# Fitting an Oily, Acidic Patch: Worked Questions on a Minibinder for an ArsR-Type Domain

The site poses a mixed chemical problem. Oily and aromatic side chains form much of the surface, but acidic groups run along one side, and a stretch of loop offers little except backbone and small side chains. A binder has to bury nonpolar surface, answer negative charge and still fit closely. The target is an HTH arsR-type domain-containing protein from unclassified Streptomyces; domains of this family are typically found in DNA-binding transcriptional regulators. Everything here about structure and binding is computed, not measured.

Target sequence: MMVASLLADSSRVRILYKLLDGNAYSASELALAAGTAASTASTHLSKLVAGGLLHVEPRGRHRFYRLAQPEIADFLDWASAIVDESRIPVPS

Starting minibinder, 86 residues: DGLEAWRRLLPSTRSARRLAPIMVRYVRRQAEESGEDDPEEEAAVRALERALENPDASLDELAELIYEVSPAAGPPFAELFYLFGP

Structure prediction before any mutation:
């Protein structure tokens, strides 16, 4: 049941799942969603942008982030469904 | 080994058959937006599409073809795979 644990534990995965609604969010909003400090979130966001998972959108003096392509959202949905296919949910 | 890691994420032919079209669409969108044409990437994508048309394609075959497309999917799918892999 590794997929469900990975989805729950990774700050970068939490950031990605927050962005599934198609909206753009600021670094501080994504830090809150990930449960991390702002500097940690900033590092994650920088890596996700460099990796092509996110686009950064300037809005005035602030930076907002969104998923770079719709197929990334589809992949995240697929990853969630893997838990169901791996069987009966792990009890905990 | 990247193929073995992909194989562990694909517990069934159903899961592989759901993932493959997502990767095909992504790779083709990236090629269209960049304007770059890479015949090796195109061949890998077409091989995966042909396998999807075969209802008897095995999970091992689908996993291998997904792996062959993964470099063309580029850093985003490599990063996603890294995040979700073992």

Two binder helices do most of the work in the starting model. Helix 2 carries L19 and I22 against target F75, W78 and D74, while R25 and R29 form salt bridges with target D74 and E71. Helix 5 brings F77, L80 and F84 to target F75 and its oily surroundings, and E79 pairs with target R12. This design is the first parent. Each candidate below is compared with the parent of the moment.

1. Q: R18I changes a residue in helix 2 and F84P one near the end of helix 5. How does the candidate compare with the parent?

A: It is a poorer predicted binder, and the parent stays. R18 packs on target W78, and F84 fills a pocket formed by target L7, V13, Y17, F75, L76 and A79. The candidate yields no pose firm enough to read. Proline is smaller than phenylalanine and not aromatic, so a poorly filled pocket may contribute, but the two replacements are not separated.

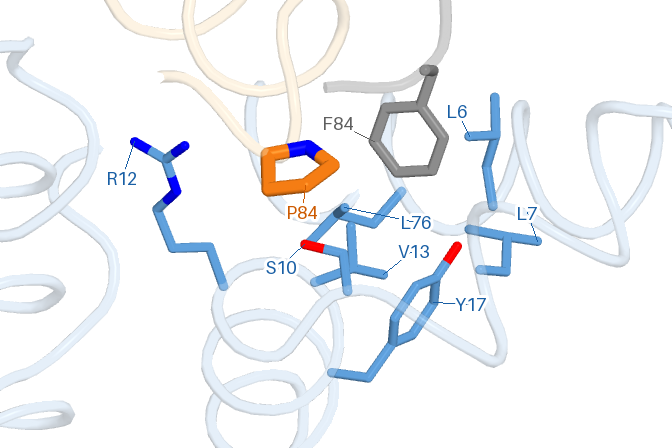
Close-up of F84P laid onto the earlier design's pose, with the old side chain gray, the new one orange and target L6, L7, S10, R12, V13, Y17 and L76 blue. The close-ups each come from a single predicted structure, whose polar contacts are dashed; the description keeps to bonds found in a majority of the models.

2. Q: Three helix 2 residues change together: S15Y, I22R and R29G. What happens?

A: Computed binding goes down sharply, so none is kept. In the parent, S15 makes a backbone hydrogen bond to target W78, I22 packs on target E71, D74 and F75, and R29 pairs with target E71. No reliable pose shows what replaces these contacts. Glycine has no charge to offer E71, which is a likely part of the loss but not a proven one.

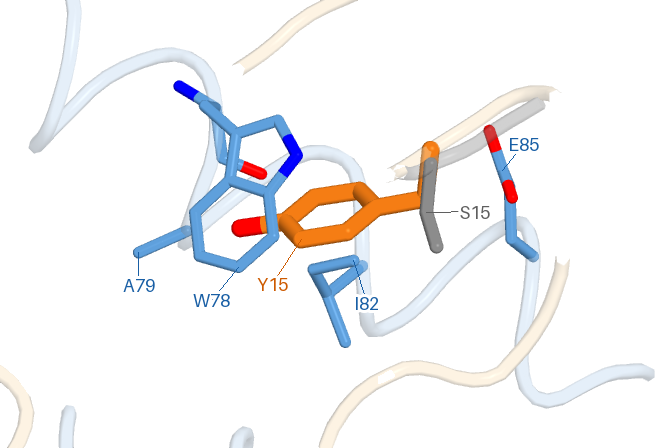
Close-up of S15Y laid onto the earlier design's pose, with target W78, A79, I82 and E85.

3. Q: R14H and L19W both fall in helix 2. Does the candidate gain from them?

A: No; it is a far poorer predicted binder, and the parent is unchanged. R14 has no steady contact to lose, whereas L19 packs on target F75 and W78. Tryptophan is much bulkier than leucine and may not fit there, though the model gives no dependable pose to confirm it.

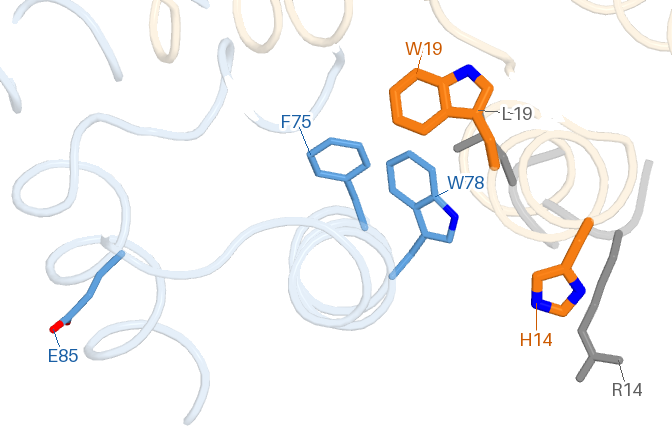
Close-up of L19W and R14H, with target F75, W78 and E85.

4. Q: R25N changes helix 2, while F77Q and L83M change helix 5. Where does this leave the candidate?

A: Far behind the parent in computed binding, so all three are dropped. R25 packs on target E71 and forms a salt bridge with D74; F77 packs on target F75; L83 makes only light contact with target L6, R12 and L16. Asparagine is neutral and glutamine is polar, so lost charge and lost aromatic packing are both plausible causes. Without a clear pose, they cannot be weighed.

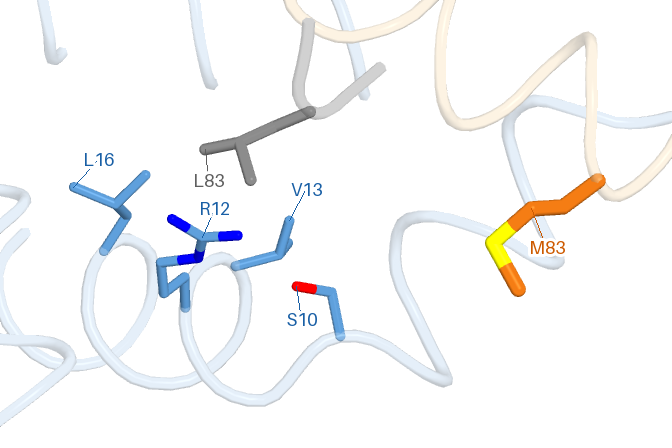
Close-up of L83M laid onto the earlier design's pose, with target S10, R12, V13 and L16.

5. Q: What do R18M and R25K, a pair in helix 2, do to the parent?

A: Computed binding goes down, and the pair is not carried forward. R18 packs on target W78, and R25 serves target E71 and D74. Lysine keeps the positive charge, so charge alone does not account for the result. With the pose uncertain and two changes at once, the cause stays open.

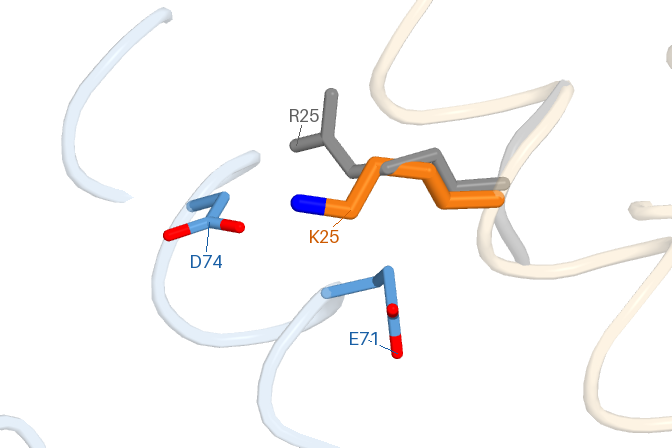
Close-up of R25K, with target E71 and D74.

6. Q: P21R alters helix 2, and F77W swaps one aromatic residue for another in helix 5. Is the candidate better or poorer?

A: It is a better predicted binder and becomes the parent, with both replacements carried forward. Residue 21 has no steady target contact before or after. W77 still packs on target F75, as F77 did, while R29 no longer packs on target P70. A larger aromatic surface against F75 is a reasonable explanation, though P21R came along with it.

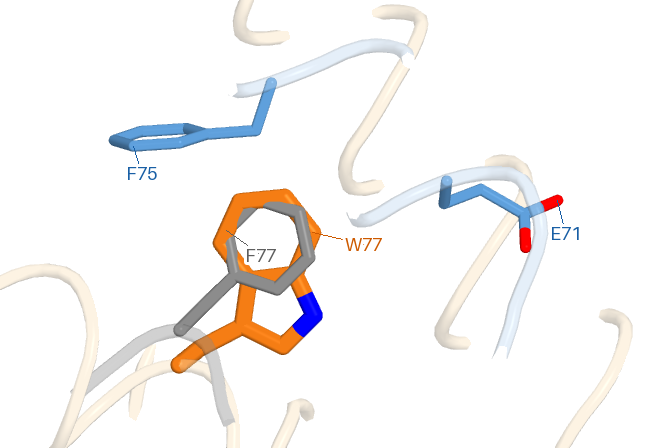
Close-up of F77W, with target E71 and F75.

7. Q: Y26R and R29A, both in helix 2, effectively move an arginine along the helix. Does the new parent tolerate this?

A: It does not: computed binding goes down by a large margin, and the parent holds. Y26 packs on target Q69 and E71, and R29 forms a salt bridge with E71. Alanine cannot form that bridge, and the arginine at 26 evidently does not make up the difference. No pose is sure enough to say more.

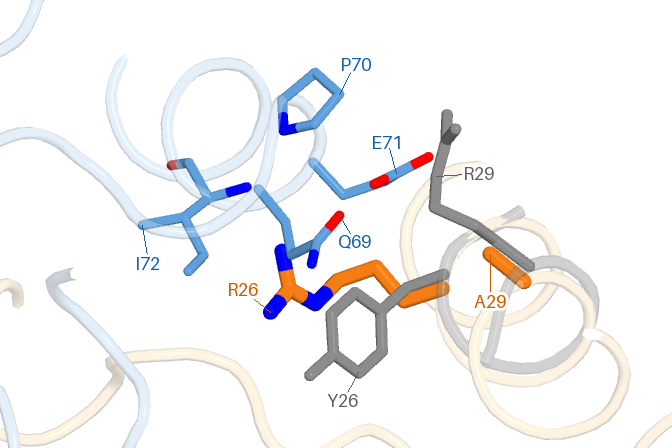
Close-up of Y26R and R29A laid onto the earlier design's pose, with target Q69, P70, E71 and I72.

8. Q: L9I sits in helix 1 and R25S in helix 2. How does this candidate fare?

A: It is a poorer predicted binder, so the parent remains. I9 packs on target V3, where L9 only grazes W78 and I82. S25 hydrogen-bonds to target E71 and still packs on it, but the salt bridge with D74 is gone. Losing that charge pair probably matters, since new packing by I22, R29 and P75 does not rescue the candidate.

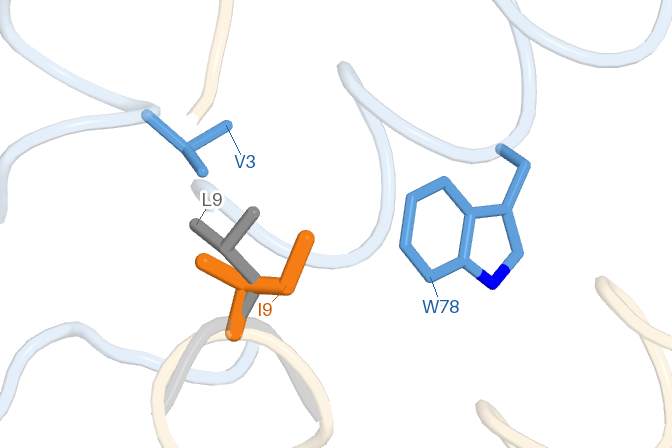
Close-up of L9I, with target V3 and W78.

9. Q: E79A and Y82G trim two side chains in helix 5. What follows?

A: Computed binding goes down, and neither is adopted. E79 has a salt bridge with target R12 and packs on L53; the binder's new A79 merely brushes L53. Y82's slight contact with R12 disappears, and F84 loses its packing on target Y17 and A79. R18 gains a salt bridge with target D77, yet that is not enough. Lost side-chain surface and polarity are the likely cost.

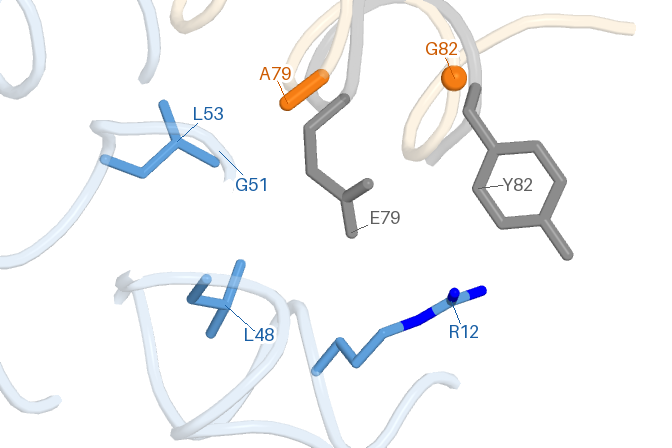
Close-up of E79A and Y82G, with target R12, L48, G51 and L53.

10. Q: L19V and Q30F change helix 2, and P75L changes helix 5. Does the candidate compete with the parent?

A: It falls far short in computed binding, and the parent stands. L19 packs on target F75 and W78, while Q30 and P75 only skim Q69 and G51. Valine is smaller than leucine and may fill the space less well, but the pose is unclear and the other two replacements could share the blame.

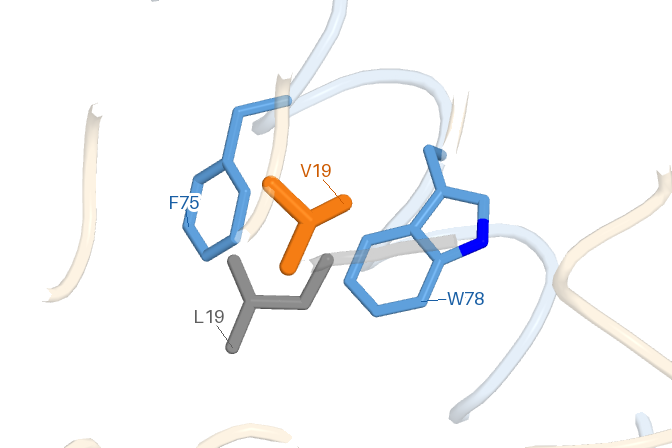
Close-up of L19V, with target F75 and W78.

11. Q: L80M and L83I exchange oily residues for other oily residues in helix 5. Does that matter?

A: Yes; the candidate is a poorer predicted binder and is set aside. M80 keeps target F75 but loses L53. I83 leaves R12 for target L16, L48 and L53, and F84 loses Y17 and L76. Residue 83 gains oily neighbours, so these contacts do not fully explain the drop; side-chain shape may be involved.

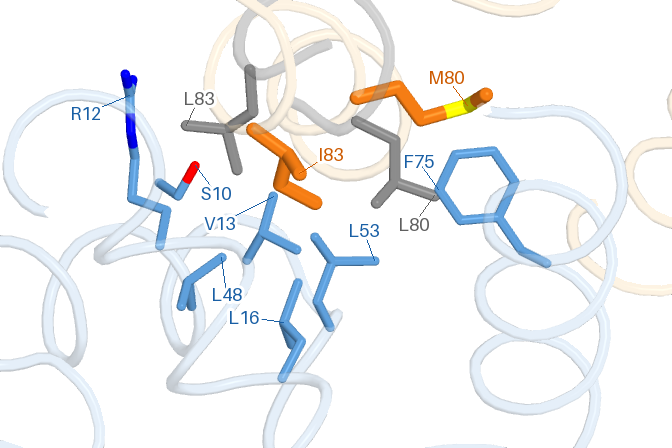
Close-up of L83I and L80M, with target S10, R12, V13, L16, L48, L53 and F75.

12. Q: Y26F is in helix 2, E68R in helix 4, and W77F restores the original helix 5 residue. What is the effect?

A: Computed binding goes down, so W77 stays in the parent. F26 packs on target Q69, E71 and I72, one more than Y26 reaches, and residue 68 touches nothing steadily. F77 still packs on target F75, but I22 loses E71. The smaller aromatic at 77 is a plausible reason, not an isolated one.

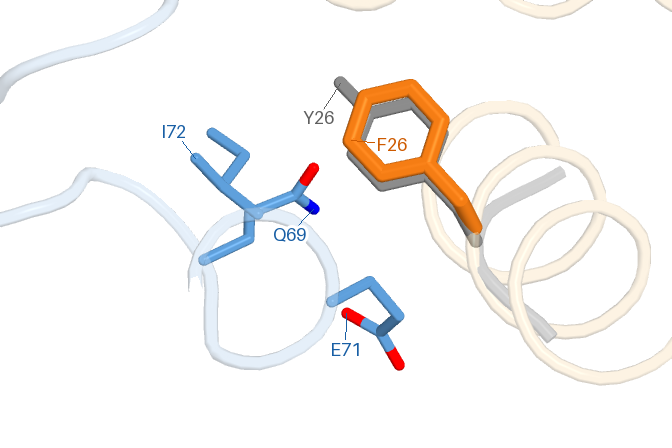
Close-up of Y26F, with target Q69, E71 and I72.

13. Q: R29S in helix 2 and F84N in helix 5 both bring in small polar residues. With what result?

A: A far poorer predicted binder, and no change of parent. R29's salt bridge with target E71 and F84's broad packing on L7, V13, Y17, F75, L76 and A79 are both at stake. Polar asparagine is a weak match for an oily pocket, and serine lacks arginine's charge. Which loss dominates cannot be told, as the pose is not trustworthy.

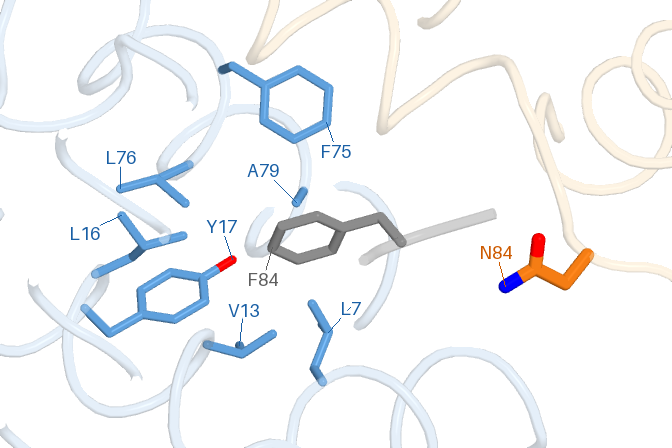
Close-up of F84N laid onto the earlier design's pose, with target L7, V13, L16, Y17, F75, L76 and A79.

14. Q: Y26S changes helix 2, while E36I and S58T change loops. Where does the candidate land?

A: Above the parent: computed binding goes up, and all three replacements are carried forward. S26 hydrogen-bonds to target Q69 and still packs on E71; residues 36 and 58 have no steady target contact. R14 gains a salt bridge with target E85, Q30 a hydrogen bond to Q69, and P76 shifts from G52 to Q69. A small polar side chain appears to suit Q69, though the loop changes are not ruled out.

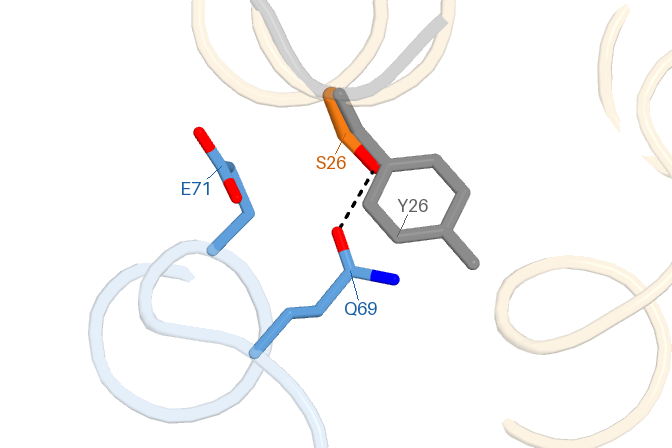
Close-up of Y26S, with target Q69 and E71.

15. Q: E32P in helix 2 and E40R in helix 3 both lie away from the target. Do they register?

A: Hardly; computed binding is about level, and the parent is kept. Neither position has a steady target contact before or after. The R14 bridge to target E85 and the Q30 bond to Q69 vanish without a clear penalty, which suggests that they add little.

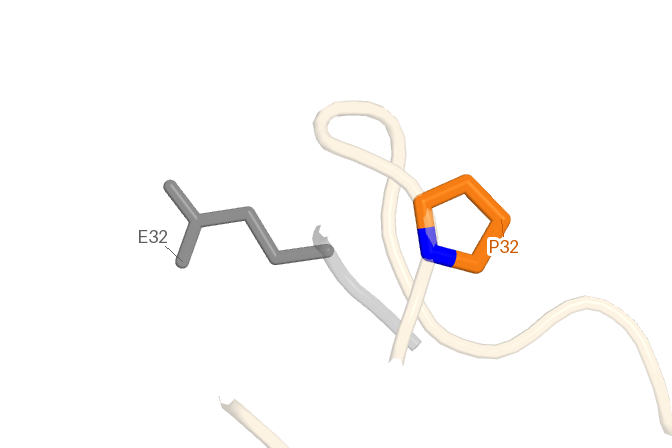
Close-up of E32P, where no target residue is close enough to be drawn.

16. Q: A47S in helix 3 and L65A in helix 4 are also remote from the interface. Is there a shift?

A: None to speak of: the candidate is roughly the parent's equal as a predicted binder, and the parent stays. Neither residue meets the target steadily. The R14 bridge to target E85 disappears again, as does P76's packing on Q69, with no evident cost.

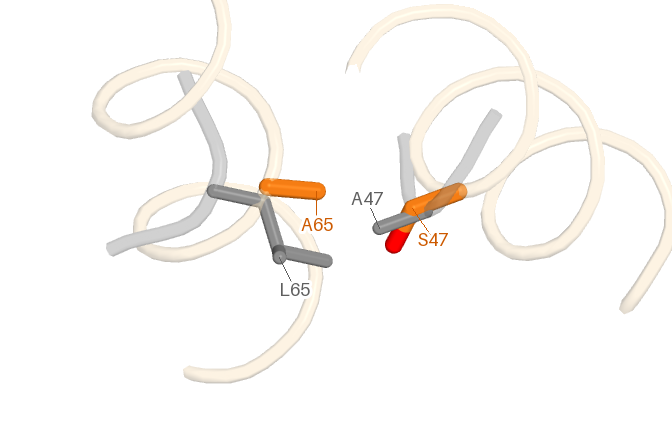
Close-up of A47S and L65A, where no target residue is close enough to be drawn.

17. Q: V45A lies in helix 3 and E79T in helix 5. What do they do together?

A: They give a better predicted binder, and both are carried forward. Residue 45 has no steady target contact. T79 keeps E79's packing on target G51 and L53 and adds a side-chain hydrogen bond to the backbone of G51. That bond is a likely source of the gain. R29 also packs on E71, while the contacts from R14, Q30 and P76 described in candidate 14 are lost.

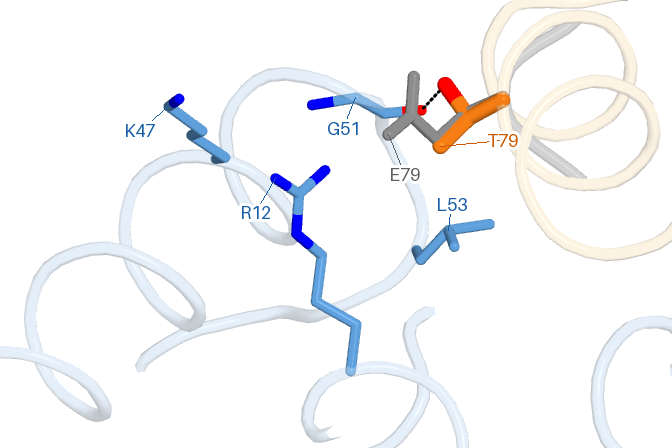
Close-up of E79T, with target R12, K47, G51 and L53.

This last candidate is the best overall, with computed binding far above the starting design's. It carries P21R, S26, I36, A45, T58, W77 and T79.

Final sequence: DGLEAWRRLLPSTRSARRLARIMVRSVRRQAEESGIDDPEEEAAARALERALENPDATLDELAELIYEVSPAAGPPWATLFYLFGP

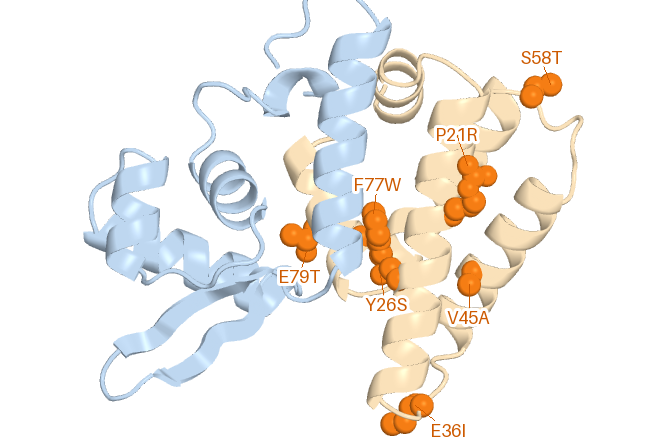
The whole final complex, with the target pale blue, the binder pale orange and the side chains that differ from the start shown as orange spheres.

What does this target want from a binder? The predictions favor an oily core flanked by positive charge. At 19, leucine packs on target F75 and W78, and candidates with tryptophan or valine there do far worse, always alongside other changes. At 84, phenylalanine fills the pocket around target V13, Y17 and F75; proline and asparagine both appear in poorer candidates. At 77, a large aromatic facing target F75 is favored, with tryptophan ahead of phenylalanine in both comparisons, though never alone. Leucines at 80 and 83 look worth keeping, with less certainty.

Against target E71 and D74, the predictions favor arginine at 25 and 29. Every candidate that replaces either one is poorer, but each also carries another change, and lysine at 25 shows that positive charge may not be sufficient. Arginine at 18 is likewise best left alone on this evidence.

At the edges, small polar side chains do well: serine at 26 beside target Q69, and threonine at 79 beside the backbone of G51. Alanine at 79 belongs to a poorer candidate, which fits a need for some polarity there. What to avoid, then, is trimming the oily contacts, neutralizing the arginines that face the acidic side, or counting on extra contacts from R14, Q30 and P76, which come and go with little predicted effect.